User: How does this minibinder sit on its target, a bacterial polyprenyl synthetase family protein?

Target: MTEISSHLIYGGGKRIRPMVTLLAFKAFGGKKVEDIVDIATAIELIHTATLLHDDIIDGAEFRRGKESAYKKFGLKATLVTGDFLFIKAFEFAGKFDDTVVQWTADACTRLTEGEMLQGFFNRNTDVTFEDYLEIVRRKTASLFQTGARVGAYLAGANPSVVKKMDQYGLNLGIAFQMIDDVLDIVGHKELLGKPIGMDLRDGNPSLPIILALNARQKAVTEAFECSQPTNAEIREAIEAISQGTAIQQAKTFSKSYAGRAFTLIRKLPPSLGRNGLKTLVQLIVERDF

Starting binder: MLTPEERKLLAELDKKFDRFLDYLAKSDREDGNDLDEGEEIRRIYQAFNKSIQKIVEEIRRRQ

Backbone model:
Amino acid sequence: MTEISSHLIYGGGKRIRPMVTLLAFKAFGGKKVEDIVDIATAIELIHTATLLHDDIIDGAEFRRGKESAYKKFGLKATLVTGDFLFIKAFEFAGKFDDTVVQWTADACTRLTEGEMLQGFFNRNTDVTFEDYLEIVRRKTASLFQTGARVGAYLAGANPSVVKKMDQYGLNLGIAFQMIDDVLDIVGHKELLGKPIGMDLRDGNPSLPIILALNARQKAVTEAFECSQPTNAEIREAIEAISQGTAIQQAKTFSKSYAGRAFTLIRKLPPSLGRNGLKTLVQLIVERDF
Amino acid sequence: MLTPEERKLLAELDKKFDRFLDYLAKSDREDGNDLDEGEEIRRIYQAFNKSIQKIVEEIRRRQ
């Protein structure tokens, strides 16, 4: 009965989006703790709401090693709780000026656009790397982008610094998603909290899949196109991806975007906040473990 | 009210966060980090966790 709210505890697993916000705030001398807690909470509520609604859209049975809220509580409870979390997020963001409210609303709009765009390319073998980037910019990087941007803004950073942090969050979020895509193929299910190969099973155009499609790997094309691939078909496609170059190429792309994020903060004055932003770049690329 | 499993998961997250802060302090000593910054960031993170717990409790009251 009360377990649907547990997604705020379980679903946020890494807390990386609010951590980016907190570290950006402190990197630029932020002092008003109440403000940053409120906006970090809003960001996590938005993230959790999107996870609940994505489970409905994707028909997901598991999240973080447990039954999804959709599977356990059904459509109505999951949908309404996601709606409630979005509303609560804007109660927090609404305490701030029009700029913060507008940036929060823009992030939610981009998240919705990214989900629709991913659906458009579902099982579509003509999907390109640029199509993938557009999905990831909207669906994943938007909250990283907004969190870094608002954290710097609320710390009183000047507009050019706020713009740099916007770009830090964008590049960090892209790099983060590229590693998530790799881990779906070659990760350990105990560390992920879900079975491997879910992007193939769901027909989601992840980076390793797109790279393998471009290499014309027949087993991957067949599994990706199939509306209900068998476990044997998924295993064969995973093996094909793993034995080719797609995993190493995807890791190289992630390192490139992480490098762009690092360049944006490299020359900032030393502080625990700045050093934390630097460490997040490193941890994202290296998080195989 | 948090379940025993939920309390355990929060304790594991707190441990991961404490290790992250310790790593930052250790790896960046020459970069001017101090103990007061680490404690301030830890307090902010704990306040954030309390904010999340309050929302969880509110949702549970309404269900």
């Amino acid at each position: 009965m009360t377990e649907i709210s547990s997604h705020l505890i379980y679903g946020g697993g890494k807390r990386i989006r609010p951590m980016v916000t907190l570290l950006a705030f402190k990197a630029f001398g932020g002092k008003k703790v109440e403000d940053i807690v409120d906006i970090a909470t809003a960001i996590e509520l938005i993230h959790t709401a999107t996870l609940l609604h994505d489970d409905i859209i994707d028909g997901a049975e598991f999240r973080r090693g447990k039954e999804s809220a959709y599977k356990k509580f059904g459509l109505k409870a999951t949908l309404v709780t996601g709606d409630f979390l979005f509303i609560k997020a804007f109660e927090f963001a609404g305490k701030f000026d029009d700029t913060v409210v507008q940036w929060t609303a823009d992030a939610c709009t981009r998240l919705t656009e990214g989900e629709m765009l991913q659906g458009f390319f579902n099982r579509n073998t003509d999907v390109t790397f640029e199509d993938y980037l557009e999905i990831v910019r909207r669906k994943t990087a938007s909250l990283f982008q907004t969190g870094a941007r608002v954290g710097a803004y609320l710390a009183g950073a000047n507009p050019s610094v706020v713009k740099k942090m916007d770009q830090y969050g964008l590049n960090l979020g892209i790099a983060f998603q590229m590693i998530d895509d790799v881990l779906d193929i070659v990760g350990h299910k105990e560390l992920l909290g879900k079975p491997i190969g879910m992007d193939l099973r769901d027909g989601n155009p992840s980076l390793p899949i797109i790279l393998a499609l471009n290499a014309r790997q027949k087993a991957v094309t067949e599994a990706f196109e199939c509306s209900q691939p068998t476990n044997a078909e998924i295993r064969e496609a995973i093996e094909a991806i793993s034995q080719g170059t797609a995993i190493q190429q995807a890791k190289t792309f992630s390192k490139s975007y992480a490098g762009r994020a690092f360049t944006l903060i490299r020359k900032l004055p030393p502080s625990l906040g700045r050093n934390g932003l630097k460490t997040l770049v490193q941890l994202i690329v290296e998080r195989d473990f | 009210m948090l379940t025993p499993e939920e309390r355990k998961l929060l304790a594991e997250l707190d441990k991961k966060f404490d290790r992250f802060l310790d790593y930052l302090a250790k790896s960046d000593r020459e970069d001017g980090n101090d103990l007061d910054e680490g404690e301030e960031i830890r307090r902010i993170y704990q306040a954030f966790n309390k904010s999340i717990q309050k929302i969880v409790e509110e949702i549970r009251r309404r269900q």

Expert: It binds through two helices. On the first, F20 lies among target M19, L23, G276, T279, L280 and L283. On the second, I44, F48, I52, I55 and V56 form a hydrophobic stripe. All structures and outcomes here are computed predictions, plausible but untested by experiment.

User: What happens with Y23T, I44L and S51H together?

Expert: Binder Y23 rests on target T279, I44 meets target L22, K26 and V33, and S51 hydrogen-bonds to target T41. The variant is a poorer predicted binder. It has no reliable placement, and no single mutation can be blamed.

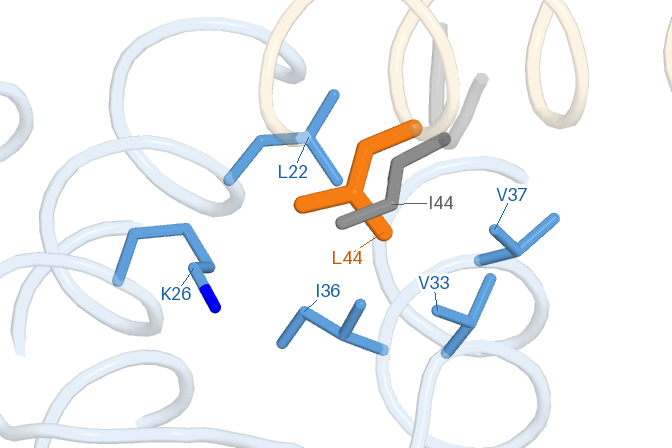
I44L beside target L22, K26 and V33, with the old side chain gray, the new one orange and the target blue. These views use one predicted model apiece and draw its polar contacts as dashes; only those that persist from model to model count as bonds in the text.

User: And D31L, I59K and R60P?

Expert: Binder D31 touches target P270, I59 lies against target F84, and R60 grazes target T2 and S5. The trio is predicted to destabilize the complex greatly. The pose is uncertain, but proline may disrupt the second helix, and lysine may suit the aromatic contact poorly.

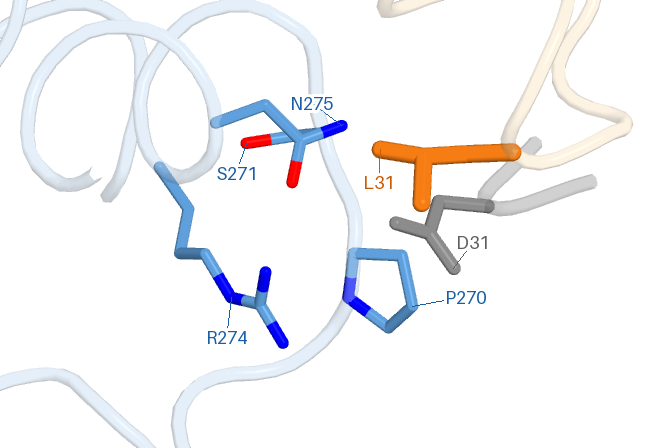
D31L, overlaid on the earlier pose, near target P270, R274 and N275.

User: What about F20V?

Expert: Binder F20 fills the largely nonpolar patch around target L23 and L280. Valine makes a poorer predicted binder, without a dependable pose. It is probably too short to replace the ring.

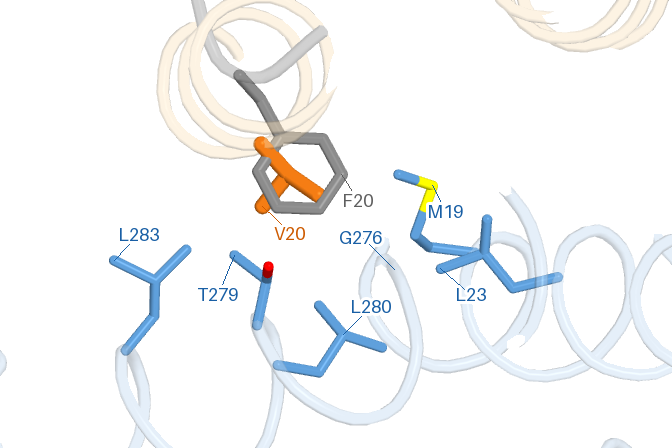
F20V among target M19, L23, L280 and L283.

User: What does A47G do?

Expert: Binder A47, in the second helix, touches target V37. Glycine is predicted to destabilize the complex. The new contacts are unclear, but losing the methyl group could cost both packing and helix stability.

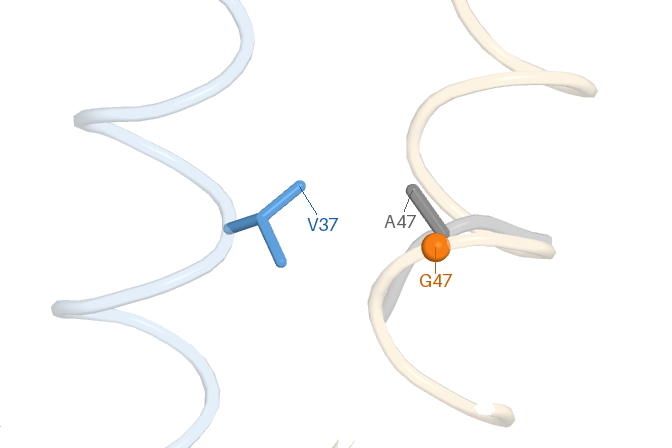
A47G beside target V37.

User: And I44A?

Expert: Binder I44 nestles against target L22, K26 and V33. The result is a poorer predicted binder with no settled position. Alanine likely leaves that space underfilled.

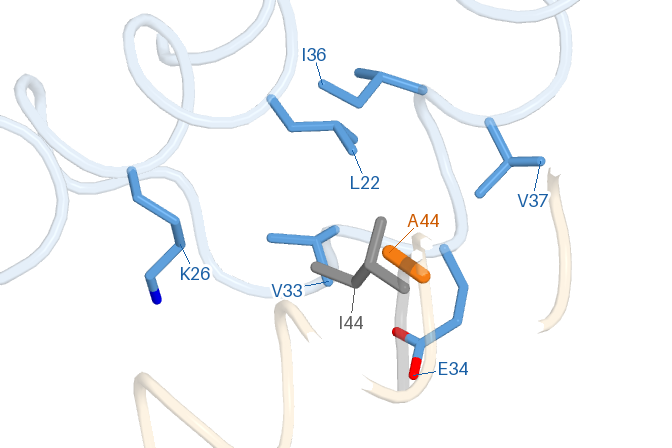
I44A near target L22, K26 and V33.

User: How does I55L fare?

Expert: Binder I55 contacts target L8, L45 and F92. The swap is predicted to destabilize the complex. No trustworthy pose emerges, but both residues are hydrophobic and equal in size, so branching may matter.

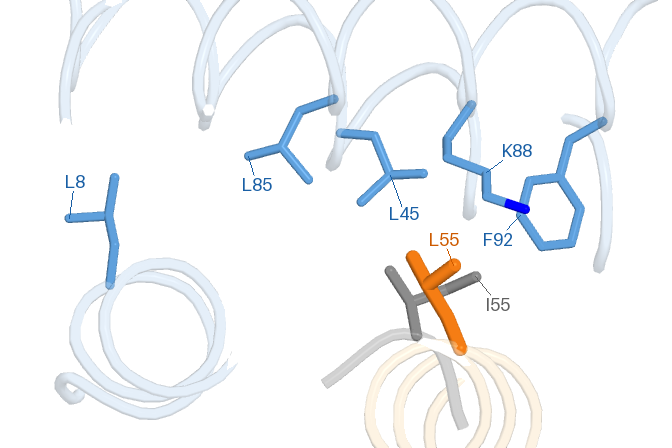
I55L among target L8, L45 and F92.

User: What about V56R?

Expert: Binder V56 sits against target S5, L8 and I9. Arginine gives a poorer predicted binder. Its placement is unresolved, though a charge probably suits this mostly nonpolar spot badly.

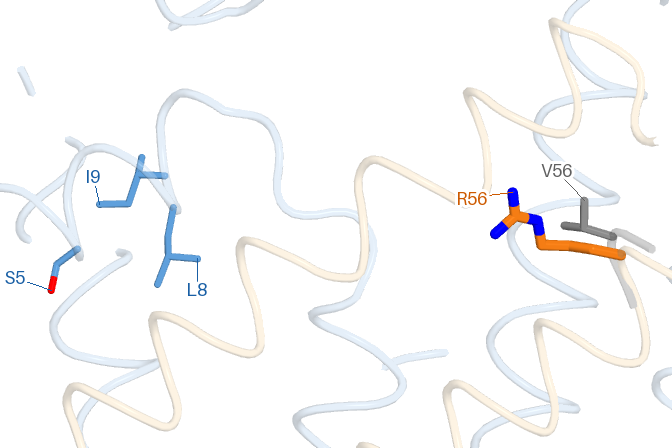
V56R beside target S5, L8 and I9.

User: And G38L?

Expert: Binder G38, in the second helix, hardly reaches target L272. Leucine is predicted to stabilize the complex, and this variant replaces the start as the current lead. L38 presses against target L272, and binder E6 gains contact with target S6. Added hydrophobic packing and a steadier helix may both contribute.

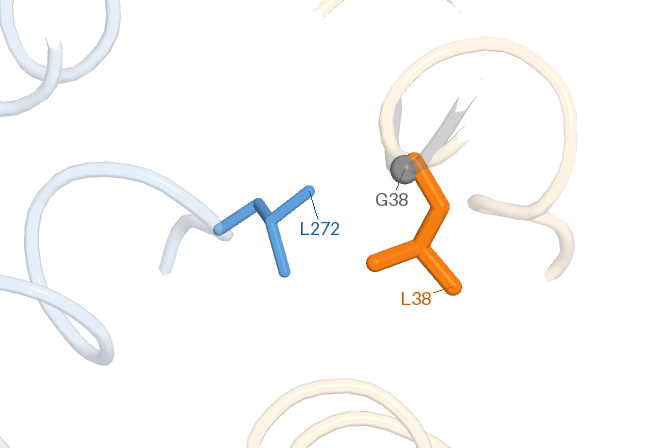
G38L beside target L272.

User: What if that lead takes F20V, V56I and R62A?

Expert: Binder F20 occupies the patch around target L280, V56 meets target S5 and L8, and R62 leans on target F84. This is a far poorer predicted binder, with no credible pose. F20V, unfavorable alone earlier, is a likely contributor.

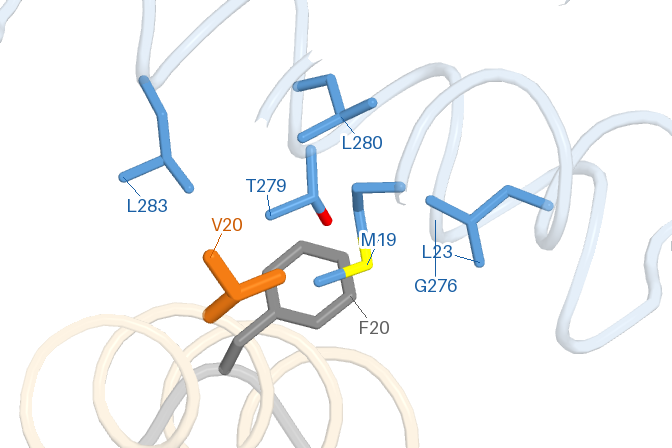
F20V among target L23, T279, L280 and L283.

User: And R62H alone?

Expert: Binder R62 lies against target F84 near the second helix's end. Histidine is predicted to destabilize the complex. It only skims the ring, suggesting that arginine's reach is useful.

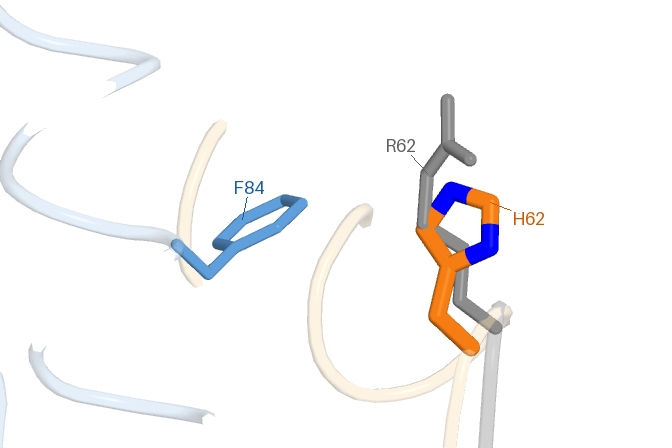
R62H beside target F84.

User: What does L13Q do?

Expert: Binder L13, in the first helix, touches target G13 and R15 in a loop. The variant is a better predicted binder and becomes the current lead, retaining G38L. Q13 keeps the R15 contact and hydrogen-bonds to the backbone of target G13, so an amide seems to suit this loop. Elsewhere, binder R60 gains a hydrogen bond to target S6, while binder E6 loses contact with that serine and binder E5 loses a salt bridge to target K66.

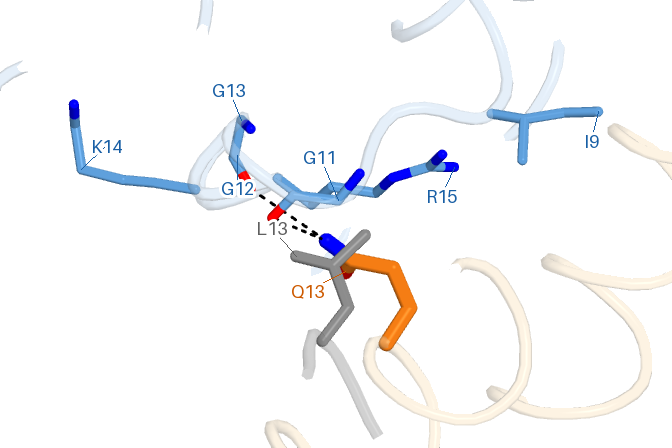
L13Q near target G13, K14 and R15.

User: How about N33L?

Expert: N33, in the binder's connecting loop, brushes target L272 and N275. Leucine yields a poorer predicted binder. It settles against target S271 and L272, and polar contacts appear elsewhere, but binder R60 loses hydrogen bonds to target S5 and S6. These mixed changes do not clearly explain the result.

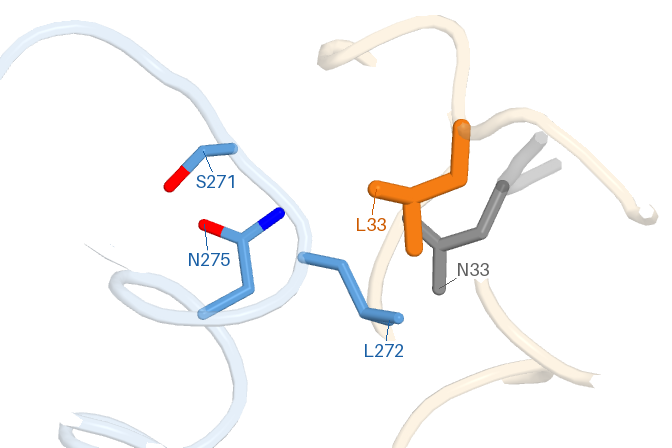
N33L near target S271, L272 and N275.

User: And I52V, V56W and R60K?

Expert: Binder I52 meets target L8 and E44, V56 meets target S5, L8 and I9, and R60 touches target E3 while hydrogen-bonding to S5 and S6. Together they are predicted to destabilize the complex. W56 reaches target L45, T48 and L85, but binder positions 52 and 55 lose target L8, and K60 merely rests on target T2. Those losses may outweigh the tryptophan's added contacts.

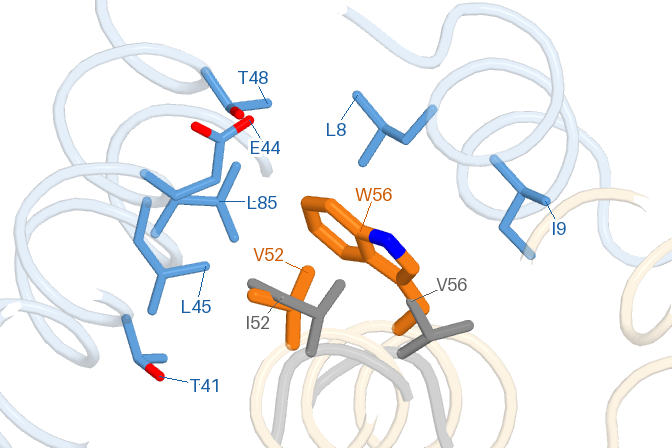
V56W and I52V near target L8, E44, L45 and L85.

User: What about Y23R, D28A and N33L?

Expert: Binder Y23 rests on target T279, D28 grazes target K278, and N33 brushes target L272 and N275. This is a far better predicted binder, and all three mutations join the current lead. R23 contacts target L283 and forms a salt bridge with target E286. L33 lies along target P270, S271, L272 and N275, while A28 makes little contact. Binder S27 also gains hydrogen bonds to target N275. Since N33L alone is unfavorable, the gain seems to need one or both companions, perhaps through the new charge pair or a closer fit of the loop.

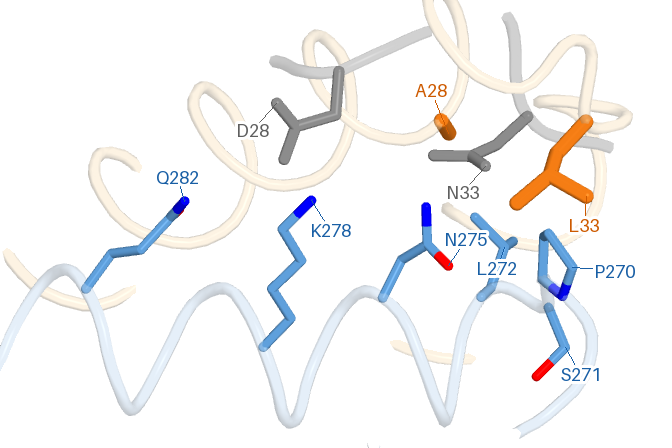
N33L and D28A near target P270, L272, N275 and K278.

User: And D31L, I59M and R60N?

Expert: Binder D31 now touches target P270, pairs with target R274 and hydrogen-bonds to target N275. Binder I59 meets target F84, and R60 grazes target T2 and S5. The set is predicted to destabilize the complex severely. M59 adds target M1 and S5, and N60 hydrogen-bonds to that serine, but L31 scarcely reaches target N275. Losing the aspartate's polar contacts is a plausible cause, though not isolated.

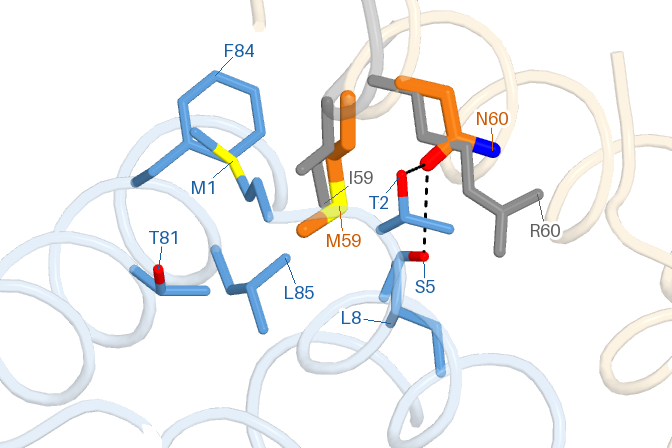
I59M and R60N near target M1, T2, S5 and F84.

User: What happens with Q13V, A28K and D31S?

Expert: Binder Q13 hydrogen-bonds to the backbone of target Y10 and G13, A28 skims target L272 and N275, and D31 engages target P270, R274 and N275. A much poorer predicted binder results. V13 touches target Y10 and R15 without those bonds, K28 finds no steady partner, and S31 lacks the salt bridge. The polar losses at both sites probably contribute.

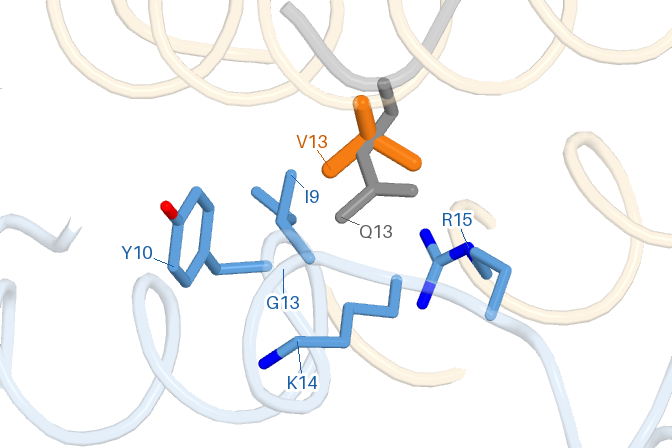
Q13V near target Y10, G13 and R15.

User: And V56L?

Expert: Binder V56 still contacts target S5, L8 and I9. Predicted binding is essentially unchanged, so the current lead keeps valine. Leucine touches the same residues, suggesting room for a slightly larger aliphatic side chain.

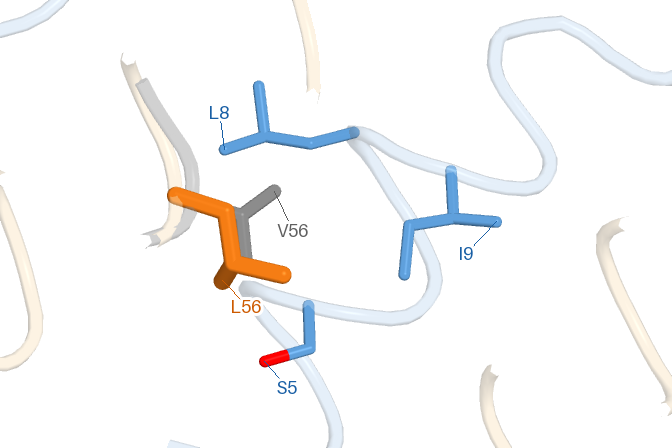
V56L beside target S5, L8 and I9.

User: Which design is best overall, and what does this target want?

Expert: The best carries L13Q, Y23R, D28A, N33L and G38L, and is a far better predicted binder than the start, with a confidently modelled interface.

Its sequence: MLTPEERKLLAEQDKKFDRFLDRLAKSAREDGLDLDELEEIRRIYQAFNKSIQKIVEEIRRRQ

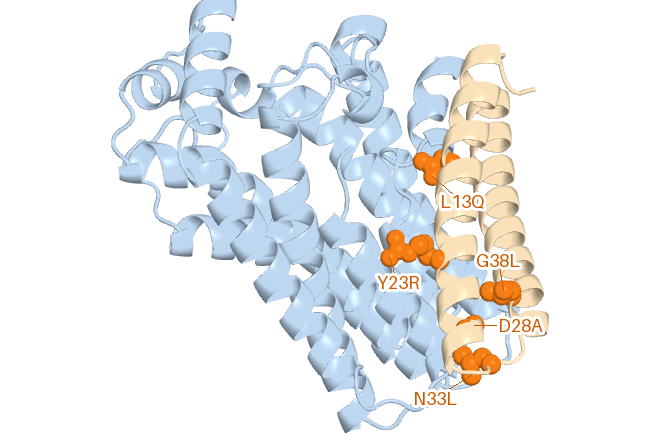
The final complex, with the target pale blue, the binder pale orange and side chains that differ from the start as orange spheres.

The predictions favor a hydrophobic binder face with phenylalanine at 20, isoleucine at 44 and 55, alanine over glycine at 47, valine or leucine at 56, and leucine at 38 against target L272. Binder F48 also sits centrally, though no variant tests it.

Around that face, they favor glutamine at 13 for the target's loop backbone and arginine at 62 for target F84. Evidence from combined mutations supports arginine at 23 opposite target E286 and aspartate at 31 opposite target R274. Leucine at 33 is favored only alongside Y23R and D28A.

They argue against shrinking the hydrophobic anchors, placing arginine at 56 and, less certainly, putting proline in the second helix or removing paired polar groups.